Designing a minibinder against a NifU C-terminal domain protein

The starting design is a 90-residue minibinder of strands and helices, and it has no reliably predicted position on its target, the NIF system FeS cluster assembly NifU C-terminal domain-containing protein. All structures and binding outcomes described here come from computational prediction rather than measurement.

Target sequence: MEQKIKEALEQIRPILQRDGGDIEFVDLTDDTVHVRLQGHCAGCPGARMTIKGVVERVIQESCGETFTVEAVD

Starting design: SPLELDLPDEGLRIRYDEDEGTAYVEVDGEEHELSEEESDFMRDILRRIRNREGLSSEEFRELTRILRKMPGLRKRMVKINIAIYRKGFQ

Computed backbone of the complex, before any changes:
Amino acid sequence: MEQKIKEALEQIRPILQRDGGDIEFVDLTDDTVHVRLQGHCAGCPGARMTIKGVVERVIQESCGETFTVEAVD
Amino acid sequence: SPLELDLPDEGLRIRYDEDEGTAYVEVDGEEHELSEEESDFMRDILRRIRNREGLSSEEFRELTRILRKMPGLRKRMVKINIAIYRKGFQ
Repeated sequence: MEQKIKEALEQIRPILQRDGGDIEFVDLTDDTVHVRLQGHCAGCPGARMTIKGVVERVIQESCGETFTVEAVD
Repeated sequence: SPLELDLPDEGLRIRYDEDEGTAYVEVDGEEHELSEEESDFMRDILRRIRNREGLSSEEFRELTRILRKMPGLRKRMVKINIAIYRKGFQ
């Protein structure tokens, strides 16, 4: 499961990198995927909320509807 | 300008008819009418996308729930979610 989550995140990284950001997998605890946002995306609250939303949907579509995503520092 | 989202690479077009208060989802050229509740939600989503305001996790979840019901979209939902992000986030 962790490997499928990492593969799903790889689909998102190029889009974030185009905008000067990035995303890193931190861990999976229960059904919560922890990620770290990097670059321009890390410091903007509106960008963090939108990125969390799309990342969460991509993971849920790829890996299972019970997963949630949380951004960590 | 009209409230619509056009994702031709994904075979998807969404529009909202202001006079009717009804949203329509077109999949590969075939149009589907949404319910009143779904149309109200879609109107708000299309406005947010047009205004480049971004979507919350809950808004993405509900949007996906509506679109997944459309014939032929379920397999495309990852690409659709990414395309919507690109339209609403700049």

Each variant is made from, and compared with, the working design, meaning the best design so far. Residues belong to the binder unless identified as the target's.

1. L55Y+Y85Q alters a loop leucine and a tyrosine in helix 3, neither with known contacts. The predicted binding outlook is negative. The variant also lacks a dependable pose, so contacts cannot explain the decline, and the starting design is kept.

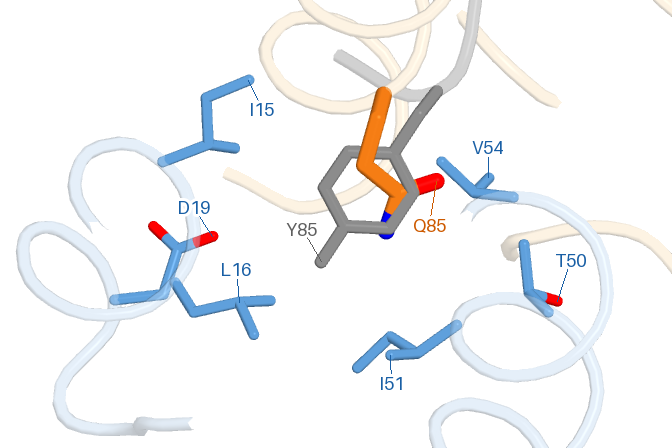
Y85Q is shown with the old side chain in gray, the new one in orange, and target I15, L16, D19, T50, I51 and V54 in blue. Dashes in these pictures mark polar contacts in a single prediction; the text follows the consensus of the predictions, so the two can differ.

2. R61V+R86I replaces arginines in helices 2 and 3, their partners unknown, with branched hydrophobic residues. The pair appears detrimental to predicted binding. The binder's placement remains uncertain, leaving the cause open, and both arginines stay.

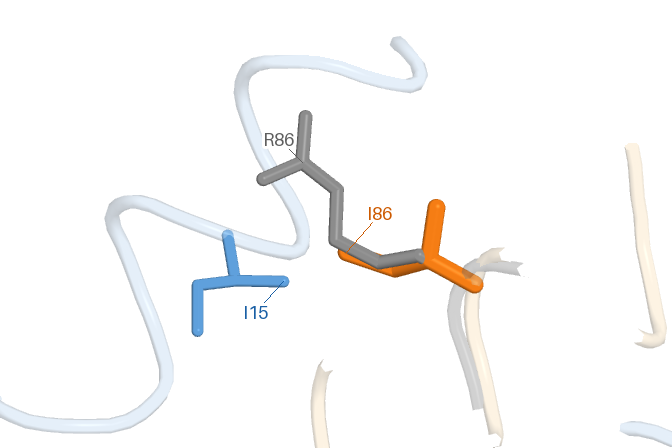
R86I is shown near target I15, with the old binder laid onto the new pose.

3. M77L+N81H changes two helix 3 residues with no assignable contacts. If these changes are introduced, binding is expected to weaken. No trustworthy interface emerges to say why, and the variant is dropped.

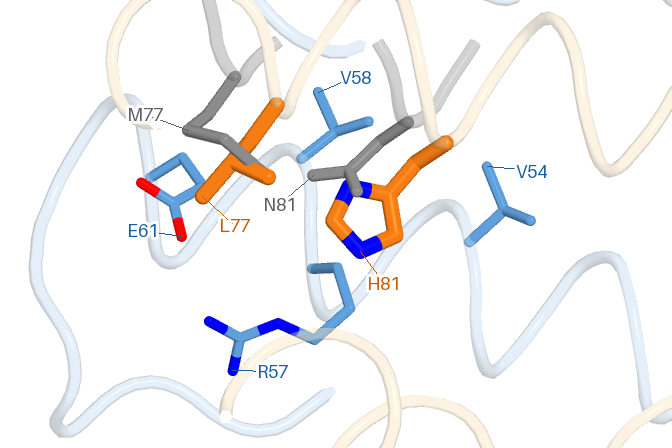
N81H and M77L are shown with target V54, R57, V58 and E61.

4. V25I+H32Y+S57D enlarges residues in strands 3 and 4 and adds a negative charge to helix 2, all at sites without established partners. When modeled, the combination appears to impair binding. The pose is still unresolved, and none of the changes is kept.

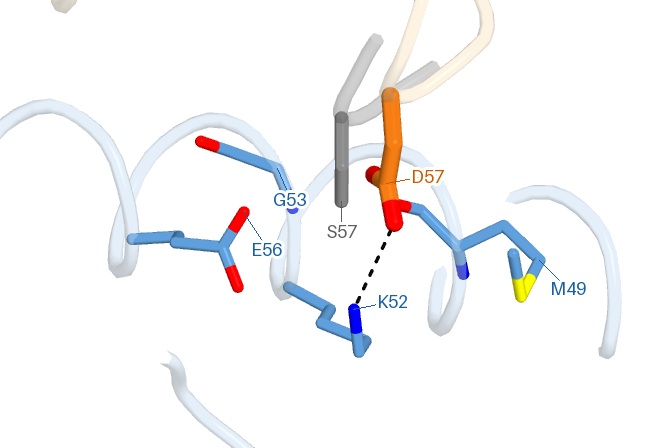
S57D is shown with target M49, K52, G53 and E56.

5. S57D+N81L pairs the same aspartate with a leucine in helix 3, again with no known contacts for the old residues. Incorporating both is predicted to leave affinity about the same. This variant has no settled pose either, and the starting design remains the working design.

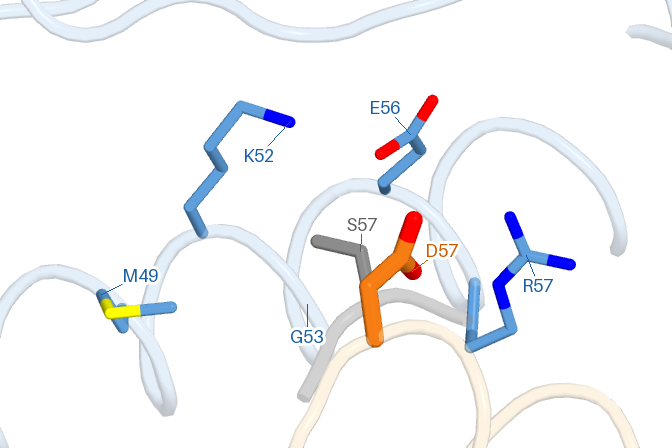
S57D is shown with target M49, K52, G53, E56 and R57.

6. E59H+L63I removes a negative charge and reshapes a hydrophobic side chain in helix 2, where contacts are so far undefined. The modeled complex suggests much tighter binding, and this becomes the working design. The binder now has a defined pose, yet neither H59 nor I63 consistently touches the target. The effect may be indirect, perhaps through the seating of helix 2, and cannot be assigned to either change alone.

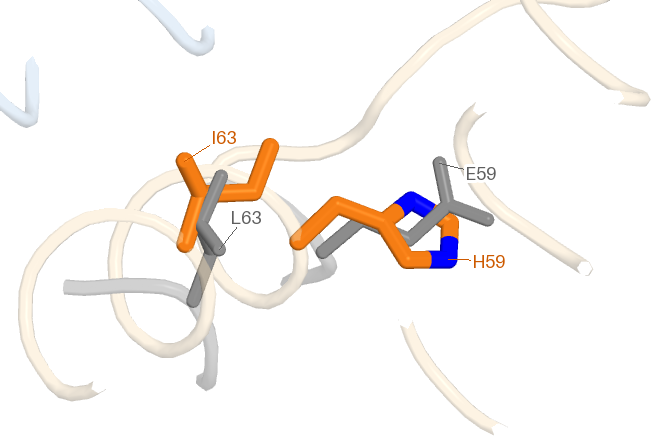
E59H and L63I are shown, with no target residue close enough to be drawn.

7. L55S+S56Y changes the loop where the L55 backbone hydrogen-bonds to target T50 and S56 rests against target M49. The predicted outlook for binding is strongly negative. The defined pose disappears, possibly because losing the leucine or adding a bulky neighbor disturbs the loop's fit. Both changes are discarded.

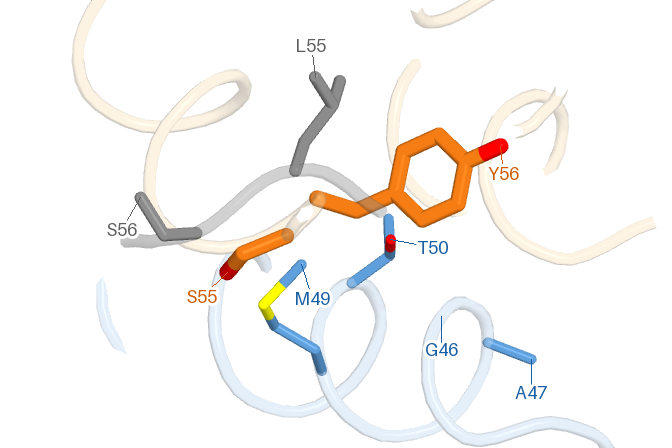
L55S and S56Y are shown with target G46, A47, M49 and T50, the variant laid onto the earlier design's pose.

8. R68M+F89I replaces a helix 2 arginine that makes no lasting contact and a helix 3 phenylalanine lying against target G46, A47 and T50. In the prediction, the pair appears highly detrimental to binding and is not kept. The binder can no longer be placed reliably. Glycine and alanine leave room for a flat ring to approach the backbone, and branched isoleucine may fit less well, although R68M could also contribute.

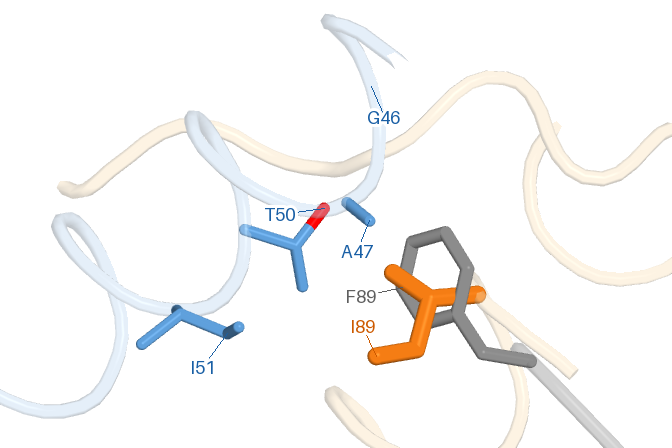
F89I is shown with target G46, A47, T50 and I51, the variant laid onto the earlier design's pose.

9. N51D+N81F+R86Q spans two helices. N51, in helix 1, has no regular partner; in helix 3, N81 grazes target V54 and R57, while R86 leans on target I15 near the like charge of target R18. With these changes, binding is expected to improve greatly, and all are carried forward. F81 packs against target V54 and R57, Q86 still meets target I15, and D51 makes no stable contact. Q90 also gains hydrogen bonds to target D19 and the backbone of target I15. Fuller hydrophobic packing and relief of charge repulsion are both plausible causes.

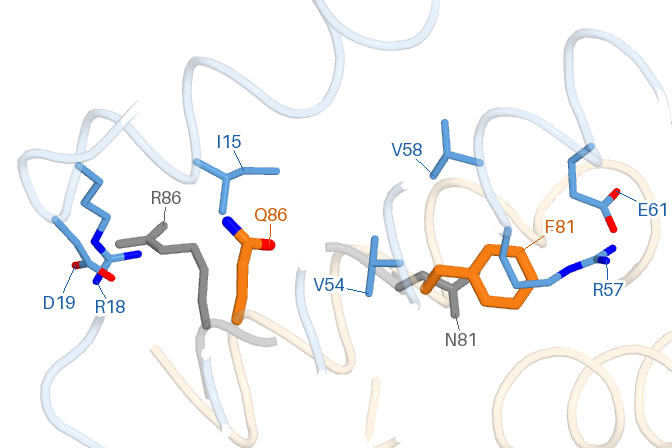
N81F and R86Q are shown with target I15, R18, D19, V54, R57, V58 and E61.

10. M77L+G88M changes two helix 3 residues that do not steadily engage the target. Modeled together, they appear to enhance binding, and both join the working design. L77 remains uninvolved and M88 only brushes target T50, but V78, I82 and F89 gain packing against target R57, I12 and G46, respectively. Helix 2 gives up some contacts, including an unfavorable approach of R61 to target R57. Replacing flexible glycine may steady helix 3, though that change is not tested alone.

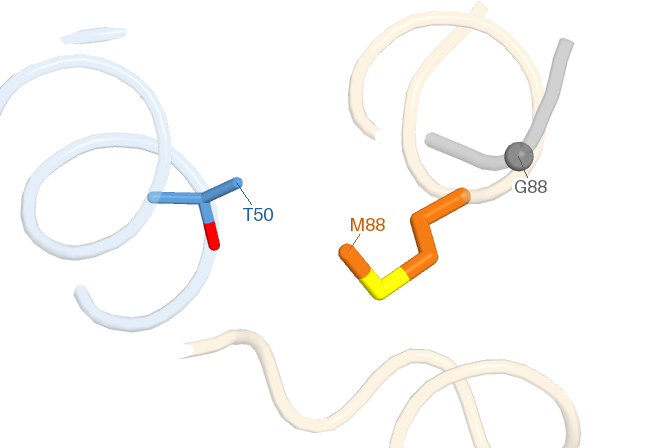
G88M is shown with target T50.

11. H59E+F81N+Q86R restores three starting residues. H59 has no persistent contact, F81 packs against target V54 and R57, and Q86 skims target I15 and R18. Incorporating these reversions is predicted to reduce affinity sharply. The pose becomes uncertain again, which suggests that at least one of the replaced residues helps hold it. The working design stands.

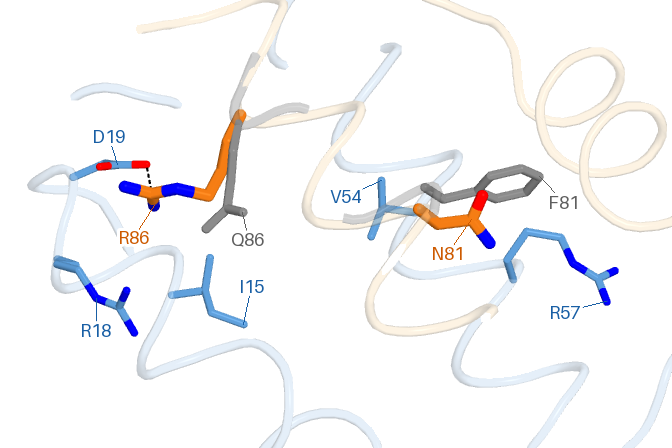
Q86R and F81N are shown with target I15, R18, D19, V54 and R57.

12. F81D+F89E puts acids in place of two rings, F81 against target V54 and R57, and F89 against target G46, A47 and T50. The modeled complex suggests far looser binding. D81 forms a salt bridge with target R57 but loses target V54, while E89 leaves the ring's patch and lies near negatively charged target D19. Lost packing and repulsion probably outweigh the new bridge, and the variant is rejected.

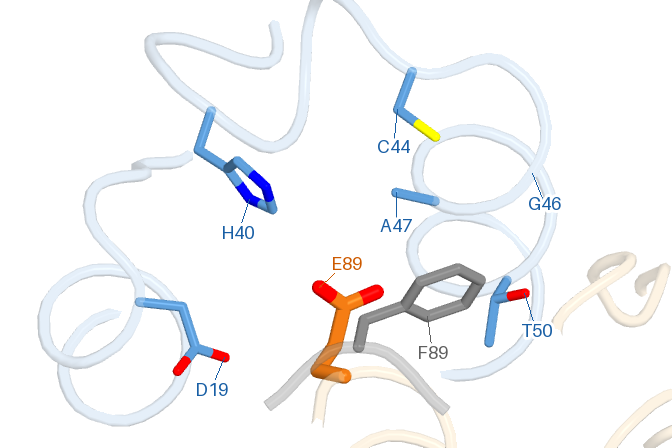
F89E is shown with target D19, H40, C44, G46, A47 and T50.

13. F81M+F89L replaces the same rings, on the same target patches, with nonaromatic hydrophobic side chains. The computed binding outlook is strongly negative. M81 touches target R57, V58 and E61 but misses target V54, and L89 shifts to target D19. V78, I82 and Y85 also lose some packing. Hydrophobicity alone seems insufficient at one or both sites, so the phenylalanines stay.

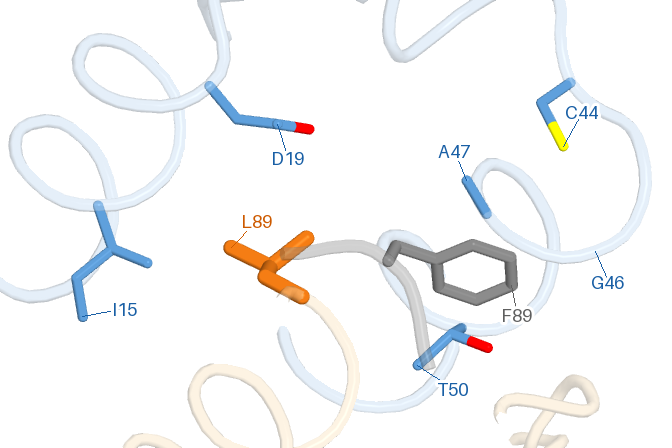
F89L is shown with target I15, D19, C44, G46, A47 and T50.

14. L55G+F89V shrinks the loop residue whose backbone bonds to target T50 and the helix 3 residue covering target G46, A47 and T50. The pair appears severely detrimental to modeled binding. G55 still hydrogen-bonds to target T50 but loses the backbone-to-backbone bond, and V89 reaches only that threonine. S56 also parts from target M49, and F81 from target V54. A floppier loop and a smaller packing surface may both matter. Neither change is kept.

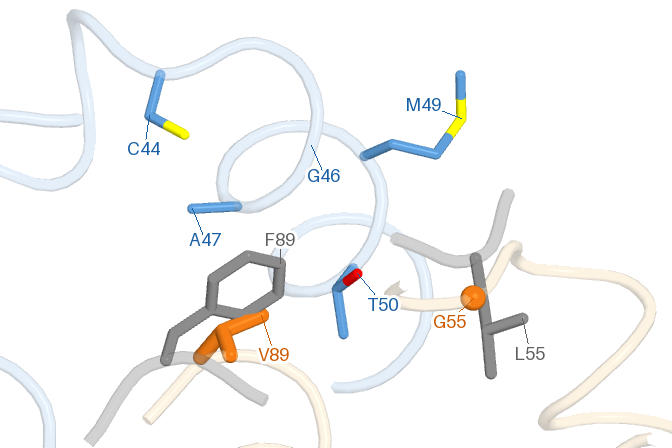
F89V and L55G are shown with target C44, G46, A47, M49 and T50.

15. S57R+Y85L+F89Y alters helices 2 and 3. S57 lightly touches target K52, G53 and E56; Y85 nestles among target I15, L16, A47, T50 and I51; and F89 covers target G46, A47 and T50. If these changes are made, binding is predicted to weaken. R57 of the binder forms salt bridges with target E56 and E70 but approaches positively charged target K52. L85 contacts target I15, I51 and V54, while Y89 moves to target I15, L16, D19 and C41. The rearranged packing may cost more than the bridges repay, and the variant is set aside.

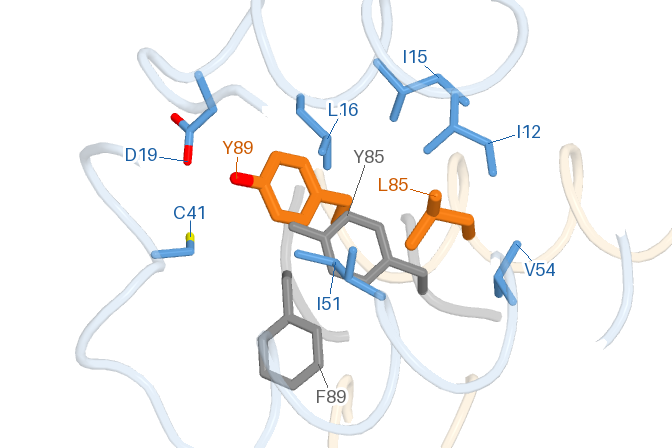
Y85L and F89Y are shown with target I12, I15, L16, D19, C41, I51 and V54.

16. E53K+V78E+Q90I changes two loop positions and helix 3. E53 grazes target G46 and M49, V78 packs against target R57, V58 and E61, and Q90 rests on target D19 while hydrogen-bonding to the backbone of target I15. In the model, this combination appears to impair binding greatly. K53 still only grazes the surface, E78 retains just target V58, and I90 keeps the packing but loses the hydrogen bond. That loss and an acid at a hydrophobic contact are likely causes. The working design is unchanged.

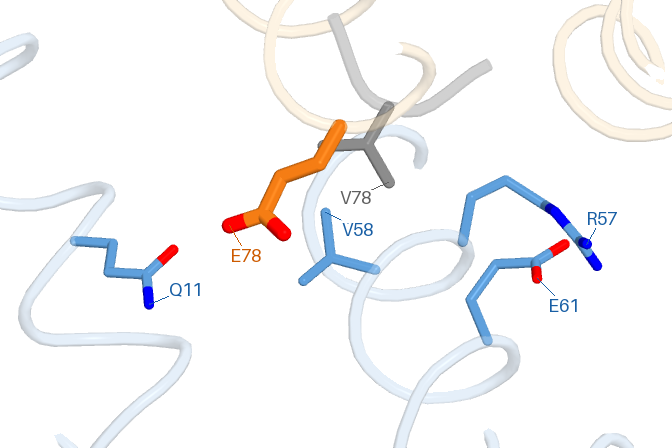
V78E is shown with target Q11, R57, V58 and E61.

The best design overall is variant 10, which carries N51D+E59H+L63I+M77L+N81F+R86Q+G88M. It is predicted to bind far better than the starting design, through a confidently modeled interface.

Final design: SPLELDLPDEGLRIRYDEDEGTAYVEVDGEEHELSEEESDFMRDILRRIRDREGLSSEHFREITRILRKMPGLRKRLVKIFIAIYQKMFQ

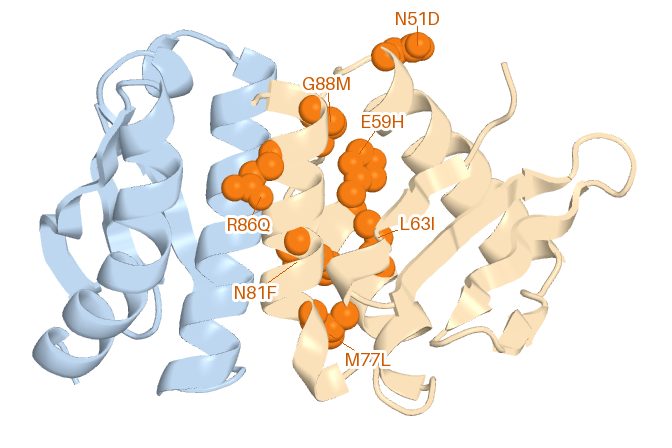
The final complex is shown with the target in pale blue, the binder in pale orange, and side chains that differ from the start as orange spheres.

Against this target, the predictions favor a hydrophobic face on helix 3, with aromatic rings supported by smaller branched residues. F81 covers target V54 and R57; Y85 lies among target I15, L16, A47, T50 and I51; and F89 fits over target G46, A47 and T50. Alongside them, V78 meets target R57, V58 and E61, and I82 meets target I12 and I15. From helix 2, F60 adds packing against target T50, G53 and V54.

Around this core, the predictions favor keeping L55 and S56 against target T50 and M49, a side-chain hydrogen bond donor such as Q90 for the backbone of target I15, and a neutral residue such as Q86 near target R18. R61 supplies a salt bridge to target E56. H59 and I63 are worth retaining together, although direct contacts do not explain their benefit.

The predictions disfavor acids on the hydrophobic face, small residues at position 55, and trading ring packing for salt bridges. Every variant that replaces F89 fares worse, even with tyrosine. Because all changes are made in combination, each preference at a single position remains an inference.